# Side-chain edits to a helical minibinder against a transcriptional regulator

A tryptophan sits at one end of the site on the target, a transcriptional regulator, in a helix that also presents a histidine and several leucines. A strand and a further helix make up most of the remaining surface. The binder is a 69-residue miniprotein with two helices.

Target sequence: MVERFEQKYEEWLKEKISEEKNHKRREILEKGLGHGTVEFLRKIWFPAVGNFDYLYPEWEVRDFNNGYRYLDLAYRPDDCMGCIEIQGYGPHARDLDVRRFKDLCWRHSLLALEGWTILPIAYLSIVDEPKQCQQLVLAFIGKFIAIDTPSQLSCVEAEIIRFGRRILRPFTPLEIATHLRISDRHARRILHRLVTSELLWVASGNERIRTYKIR

Starting binder: HPNFDTPEERQAVRSAMESYRFLMDFFAGLYREAYRKGGGDGNTKAARAARRNFRYFRSYYRQFEAVLQ

Predicted structure:
Amino acid sequence: MVERFEQKYEEWLKEKISEEKNHKRREILEKGLGHGTVEFLRKIWFPAVGNFDYLYPEWEVRDFNNGYRYLDLAYRPDDCMGCIEIQGYGPHARDLDVRRFKDLCWRHSLLALEGWTILPIAYLSIVDEPKQCQQLVLAFIGKFIAIDTPSQLSCVEAEIIRFGRRILRPFTPLEIATHLRISDRHARRILHRLVTSELLWVASGNERIRTYKIR
Amino acid sequence: HPNFDTPEERQAVRSAMESYRFLMDFFAGLYREAYRKGGGDGNTKAARAARRNFRYFRSYYRQFEAVLQ
């Protein structure tokens, strides 16, 4: 599990480095991502999502005053503008540090002016409250996926996808059948359809599938 | 830096506030779910965590409001 993250993370970062044509930016990526960003990916993003699709590290944006800023992570399915910012959490992060808060408000206001939707993540919550941060990430992704997903899903299929996004583990056909108040056979039929449509993955089971998960 | 005085700057502040409003609403929802699951106990681990996150993002939302004042 931890080894799986490390392998997938290194593959993803290497891919992003190889795709980067700007020499200075490639050097920045080769130094590695910030500790907070790596911990967010390890403890929140990868356990919740299972891949790094549409995720770009150190995304460059224009600044009003002085050239460029770099986002911790950009989330860009179909060129949507999602921004994930890892924020430090300290005893002085509260109202006592007004100048730091004012600078943050300016930074986020500029990003919003450029059309970014911002998902700030408190670093301490990564350590203390990973399950709730995982649910938040899935809600954030759902905001973008729901916008770009064709209205081809039945109400039942859409509810299974919403259920799977809320749950932070693989789930069984029985859990779906109970949630939707349908038979196990009916739930399995719908789940197979969603796997065929690549909206779900088989998580366990061979001839009789035991669990499913969101892709 | 800027005082957020122009109409464009003030609109940008309001747009950023929408992200924090989303976060506040999200954790308020998690609190209500934890409260229901805990039989009306607002001090379970899950309820306390949701409340702490709500308050954290509310403090930033209030800072954006103060910028607009």

All structures are modelled, and every reported effect on binding comes from computation rather than experiment. Each round edits the template, the best design so far, which is initially the starting binder. Residues numbered up to 69 are the binder's unless stated otherwise; higher numbers are the target's.

## Round 1: Leu16, Lys49 and Leu64

The binder with leucine in place of Ala16, lysine in place of Ala49 and leucine in place of Phe64 is a far weaker predicted hit than the template. The original residues rest against target His108, Glu129 and Cys105, respectively. Lysine might complement the glutamate, but the variant cannot be placed reliably, so no single cause can be identified.

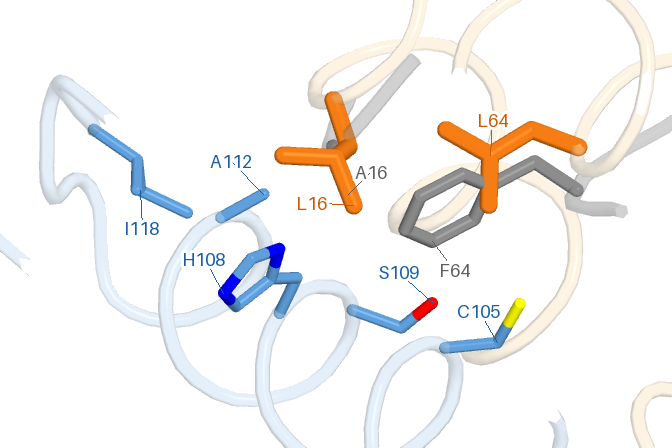
Leucine in place of Ala16 and Phe64 near target Cys105 and His108, with old side chains gray, new ones orange and target residues blue. Only one of the repeated predictions is pictured each time, with dashes for its possible hydrogen bonds; the discussion ignores those that don't recur across predictions.

## Round 2: Leu46 and Leu49

The mutant has leucine in place of both Ala46 and Ala49; predicted binding is greatly diminished. In the template's second helix, the Ala46 backbone hydrogen-bonds to target Gln132 and Ala49 touches Glu129. No dependable binding mode emerges, perhaps because two greasy side chains suit this polar patch poorly.

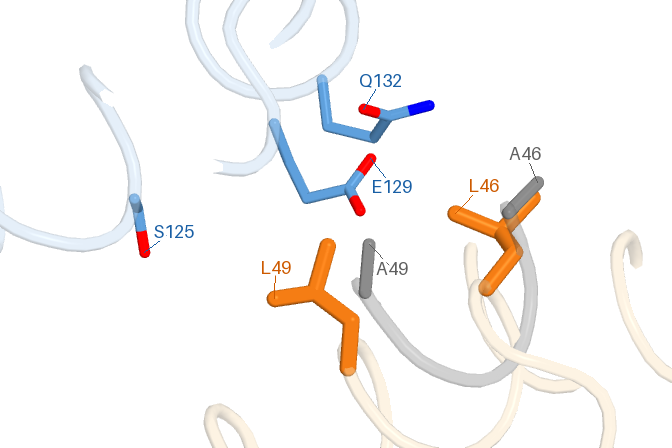
Leucine in place of Ala46 and Ala49, with target Ser125, Glu129 and Gln132.

## Round 3: Tyr52 and Tyr64

Binding is examined with tyrosine in place of both Arg52 and Phe64, and the prediction is near parity with the template. Arg52 has no stable partner, and Tyr52 only grazes target Leu124 and Ser125. Tyr64 keeps the Cys105 contact, reaches Phe101 and hydrogen-bonds to His108. The added contacts bring no clear benefit, and neither edit is kept.

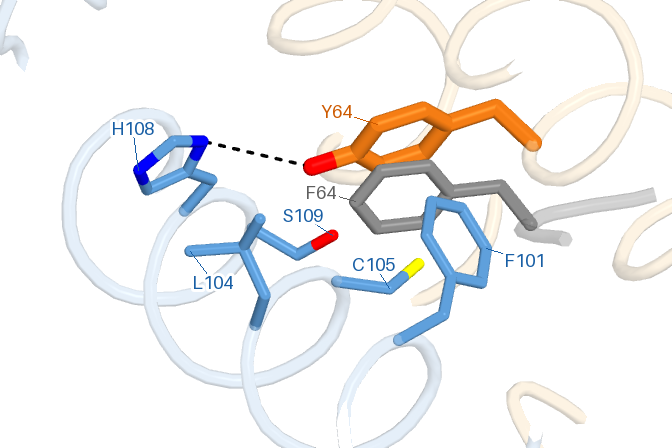
Tyrosine in place of Phe64, with target Phe101, Cys105 and His108.

## Round 4: Tyr57 and Ala63

The binder with tyrosine in place of Phe57 and alanine in place of Gln63 is a far stronger predicted hit. Tyr57 still lies against target Pro120 and adds hydrogen bonds to the backbone of Pro120 and Ala122. Ala63 touches Phe101, as the glutamine does, and Ser59 gains a bond to the Ala93 backbone. A hydroxyl satisfying backbone groups along the strand plausibly explains the gain, although the edits are not separated. Both enter the template.

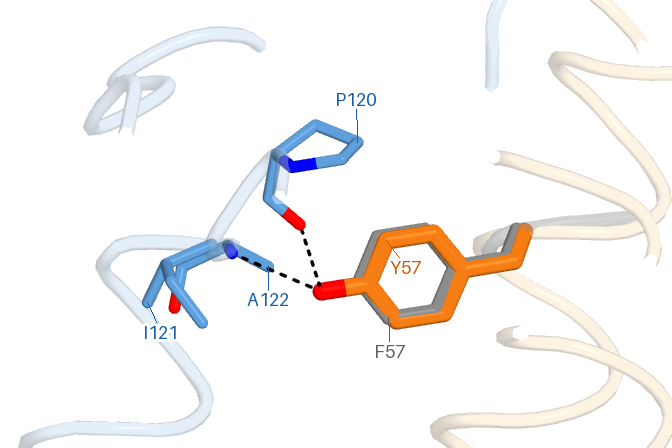
Tyrosine in place of Phe57, superposed beside target Pro120, Ile121 and Ala122.

## Round 5: Ala13 and Asp64

The mutant has alanine in place of Val13 and aspartate in place of Phe64; predicted binding falls sharply. Val13 only brushes the target, whereas Phe64 now covers Phe101, Leu104, Cys105 and His108. The variant has no reliable placement. A short, charged side chain on this largely nonpolar patch is the likelier cause.

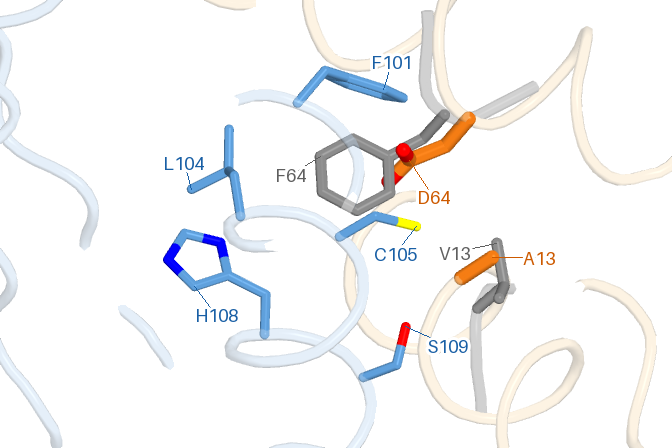
Alanine in place of Val13 and aspartate in place of Phe64, superposed near target Phe101, Leu104, Cys105 and His108.

## Round 6: Asn30 and Leu56

With asparagine in place of Leu30 and leucine in place of Tyr56, the predicted result is a large loss relative to the template. Position 30 still touches target Gln132. Leu56 retains Pro91 but gives up the tyrosine's hydrogen bond to Gln87 and its contact with Ala122. Neighboring Tyr57 loses Pro120 and gains a bond to Ser125, suggesting that the Tyr56 ring helps seat it.

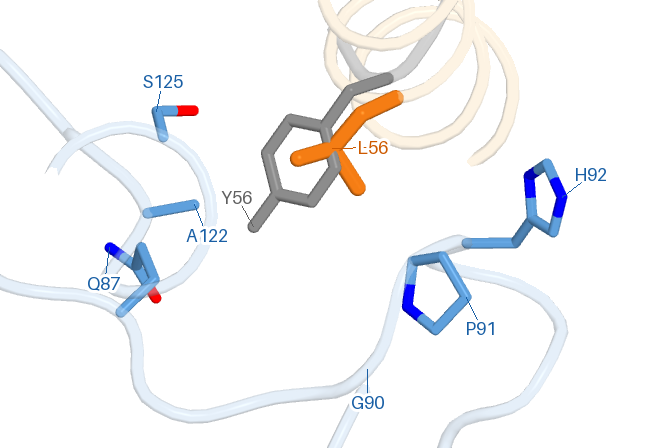
Leucine in place of Tyr56, with target Gln87, Pro91 and Ala122.

## Round 7: Ile22, Trp27 and Phe57

The binder with isoleucine in place of Phe22, tryptophan in place of Phe27 and phenylalanine in place of Tyr57 is a much weaker predicted hit. Both first-helix phenylalanines pack against target Leu136. Ile22 makes no lasting contact, and Trp27 instead meets polar Ser125, Glu129 and Gln132. Phe57 stays against the strand without the hydrogen bonds. Lost hydrophobic cover and the missing hydroxyl probably both contribute.

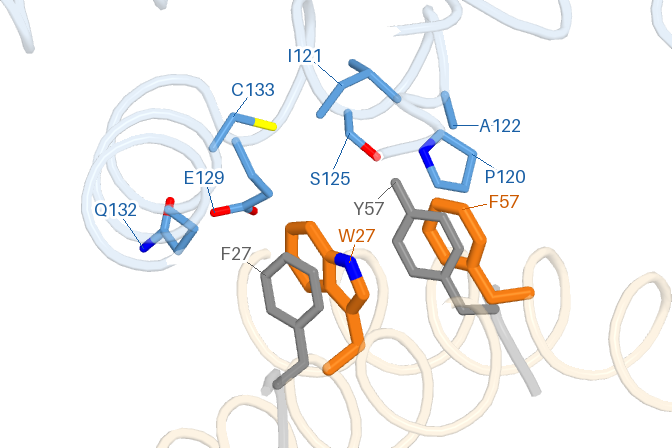
Tryptophan in place of Phe27 and phenylalanine in place of Tyr57, with target Pro120, Ala122, Glu129 and Gln132.

## Round 8: Asp15, Gly16 and Val46

The mutant has aspartate in place of Ser15, glycine in place of Ala16 and valine in place of Ala46; predicted binding is diminished. Position 15 remains peripheral, with aspartate just reaching target Arg166, and Val46 keeps the backbone bond to Gln132. Gly16 loses the His108 contact and may also loosen the first helix, since glycine favors helices less than alanine does.

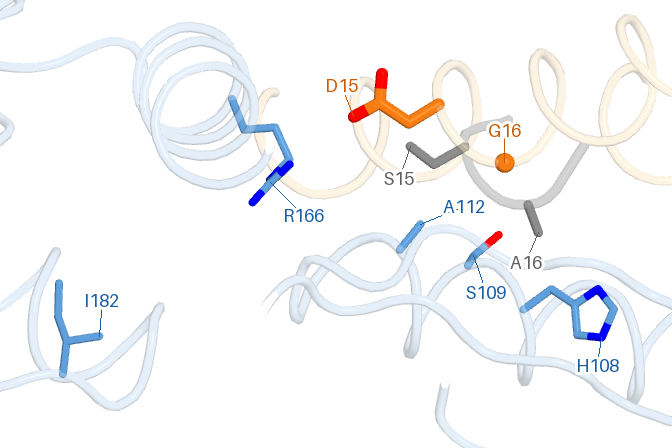
Aspartate in place of Ser15 and glycine in place of Ala16, with target His108, Ala112 and Arg166.

## Round 9: Val16, Ser49 and Phe60

Binding is examined with valine in place of Ala16, serine in place of Ala49 and phenylalanine in place of Tyr60, and the prediction roughly matches the template. Val16 keeps target His108, and Ser49 adds a hydrogen bond to Gln132. Phe60 retains most of the tyrosine's packing but not its bond to the Gly90 backbone, while Ser19 loses Ile118. Gains and losses may cancel, and the template stands.

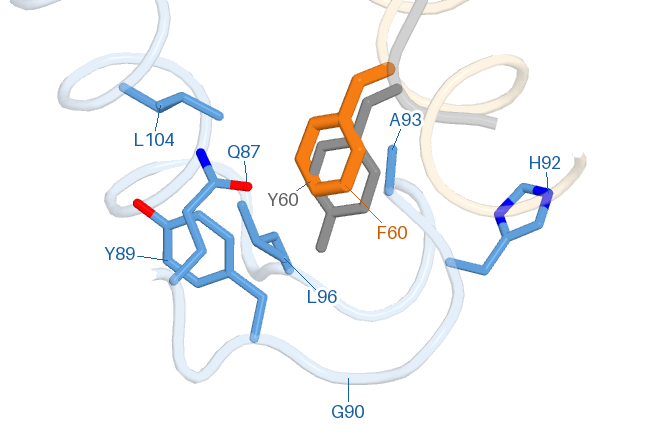
Phenylalanine in place of Tyr60, with target Tyr89, Gly90, Ala93 and Leu104.

## Round 10: Leu26 and Arg30

The binder with leucine in place of Phe26 and arginine in place of Leu30 is a far weaker predicted hit. In the template, Phe26 spans target Gln135, Leu136 and Ala139, and Leu30 rests on Gln132. The variant finds no convincing position, leaving open whether the lost ring or the added charge matters more.

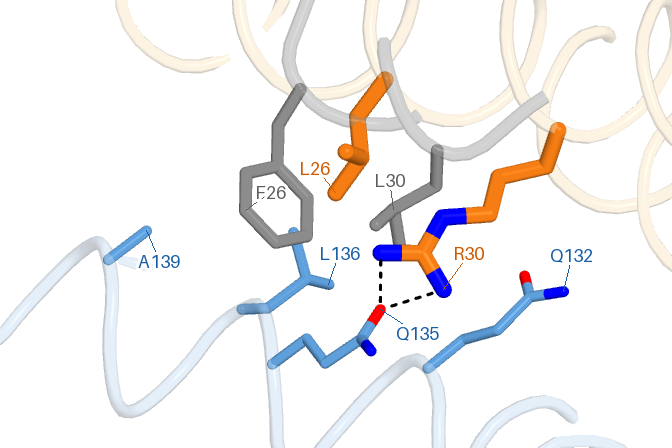
Leucine in place of Phe26 and arginine in place of Leu30, with target Gln132, Gln135, Leu136 and Ala139.

## Round 11: Ile23 and Leu26

The mutant has isoleucine in place of Leu23 and leucine in place of Phe26; predicted binding is enhanced. Ile23 keeps target Pro120 and Leu136 and adds Leu119. Leu26 touches only Leu136, while Phe22 gains Phe140. The hydrophobic face appears to fit more closely, and both edits enter the template. Because Leu26 is tolerated here, Arg30 becomes the main suspect in round 10.

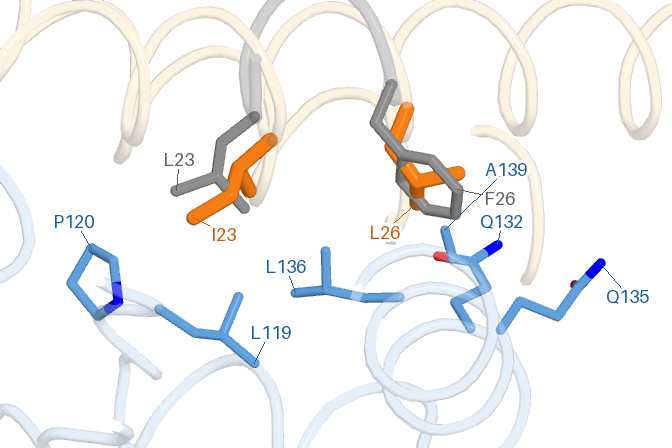
Isoleucine in place of Leu23 and leucine in place of Phe26, with target Leu119, Pro120 and Leu136.

## Round 12: Gln21 and Phe26

With glutamine in place of Arg21 and phenylalanine in place of Leu26, the predicted result is approximate parity with the template. Neither residue at position 21 engages the target steadily. Phe26 recovers Gln135 and Ala139 without evident benefit, which points to Ile23 as the source of the preceding gain. Neither edit is kept.

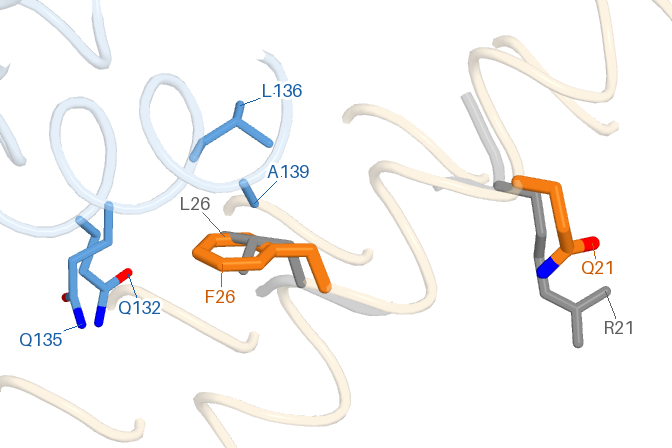
Glutamine in place of Arg21 and phenylalanine in place of Leu26, with target Gln135, Leu136 and Ala139.

## Round 13: Asp12 and Arg57

The binder with aspartate in place of Ala12 and arginine in place of Tyr57 is a much weaker predicted hit. Ala12 lies against target Ser109 and Leu113, and Tyr57 both packs on and bonds to the strand. The variant's placement is uncertain. Each edit puts a charge at a largely nonpolar contact, so either could be responsible.

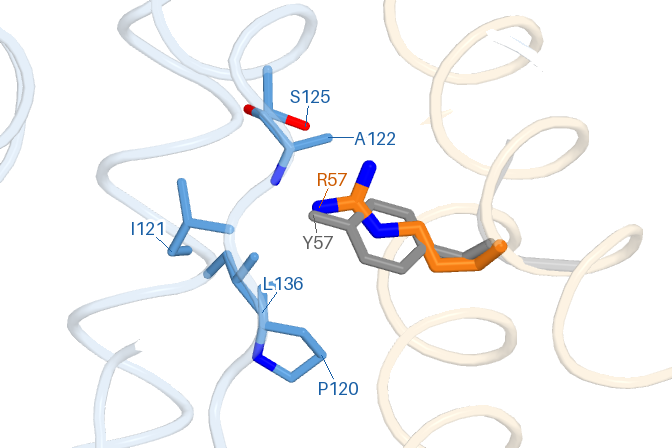
Arginine in place of Tyr57, superposed near target Pro120, Ala122 and Leu136.

## Round 14: Gln16, Gln21 and Phe23

The mutant has glutamine in place of both Ala16 and Arg21, and phenylalanine in place of Ile23; predicted binding is enhanced. Position 16 trades target His108 for Ile118, where the glutamine packs and hydrogen-bonds to the backbone. Phe23 keeps Leu119 and Leu136 and exchanges Pro120 for Phe140, while Gln21 remains unengaged. The binder shifts, bringing Pro2 onto Leu110 and the target's own Phe64. The new bond and aromatic packing may both help, and all three edits enter the template.

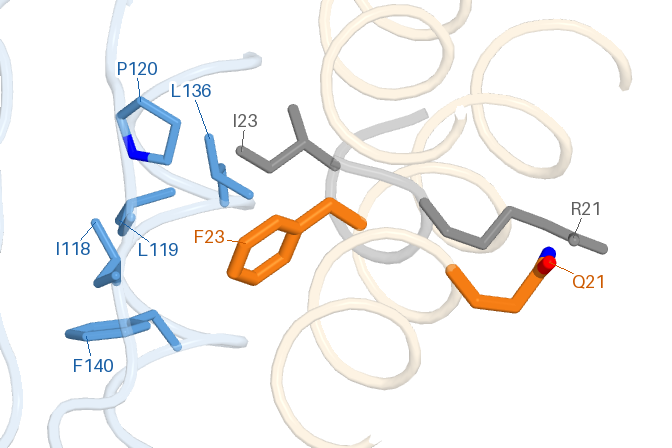
Glutamine in place of Arg21 and phenylalanine in place of Ile23, with target Leu119, Leu136 and Phe140.

## Round 15: Leu1, His20 and His56

Binding is examined with leucine in place of His1 and histidine in place of both Tyr20 and Tyr56, and the prediction is a loss relative to the template. Leu1 keeps target Trp106 and adds the target's Phe64, and His56 still touches Ala122. His20, however, scarcely reaches Pro120, and Gln16 loses Ile118. The smaller ring at position 20 may weaken the hold on the strand.

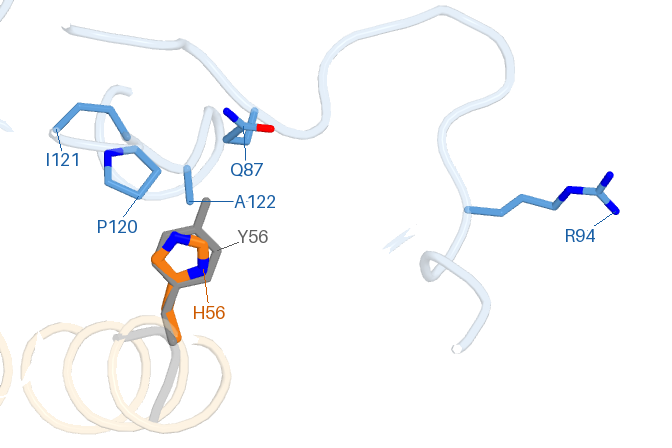
Histidine in place of Tyr56, with target Gln87, Pro120 and Ala122.

## Round 16: Arg20 and Lys46

The binder with arginine in place of Tyr20 and lysine in place of Ala46 is a far weaker predicted hit. Arg20 keeps target Pro120 and adds a hydrogen bond to His108, and Lys46 retains the backbone bond to Gln132. Tyr57 loses Leu119, and Ala63 loses Cys105. These modest changes do not explain so large a drop, though partly burying a charge may be costly.

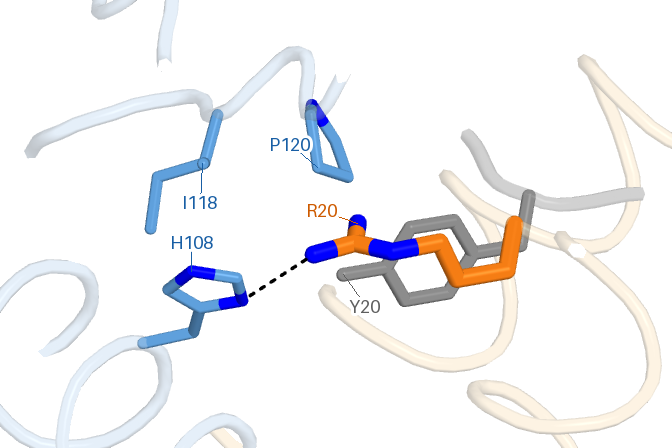
Arginine in place of Tyr20, with target His108, Ile118 and Pro120.

## Final design

The best design comes from round 14 and carries Gln16, Gln21, Phe23, Leu26, Tyr57 and Ala63. Its interface is modelled with confidence, and its predicted binding is far better than the starting binder's.

Final binder: HPNFDTPEERQAVRSQMESYQFFMDLFAGLYREAYRKGGGDGNTKAARAARRNFRYYRSYYRAFEAVLQ

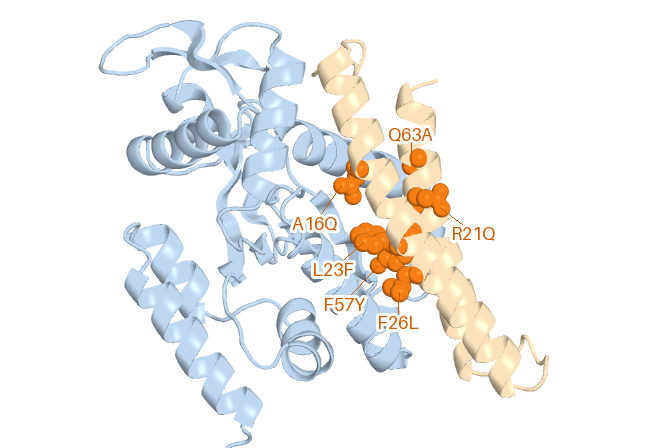
The final complex, with the target pale blue, the binder pale orange and side chains that differ from the start as orange spheres.

## What the predictions favor

The predictions favor a hydrophobic first-helix face, with Phe23, Leu26 and Phe27 around target Leu136, flanked by Phe22 and Leu30. Position 26 accepts leucine or phenylalanine. Along the target strand, they favor side chains that both pack and bond to backbone, namely Tyr57 at Pro120 and Gln16 at Ile118, supported by tyrosines at 20 and 56. Rings at 60 and 64, either phenylalanine or tyrosine, suit the patch around Leu104, Cys105 and His108, while the binder's N-terminal loop covers Trp106. Near Glu129 and Gln132, small residues are preferred: alanine at 46, and alanine or serine at 49.

The changes to avoid are charges at 12, 20, 30, 57 and 64, larger side chains at 46 and 49, glycine at 16, and removal of the tyrosines at 20, 56 and 57. Each appears only in combination with other edits, so these cautions are inferences, and actual binding remains untested.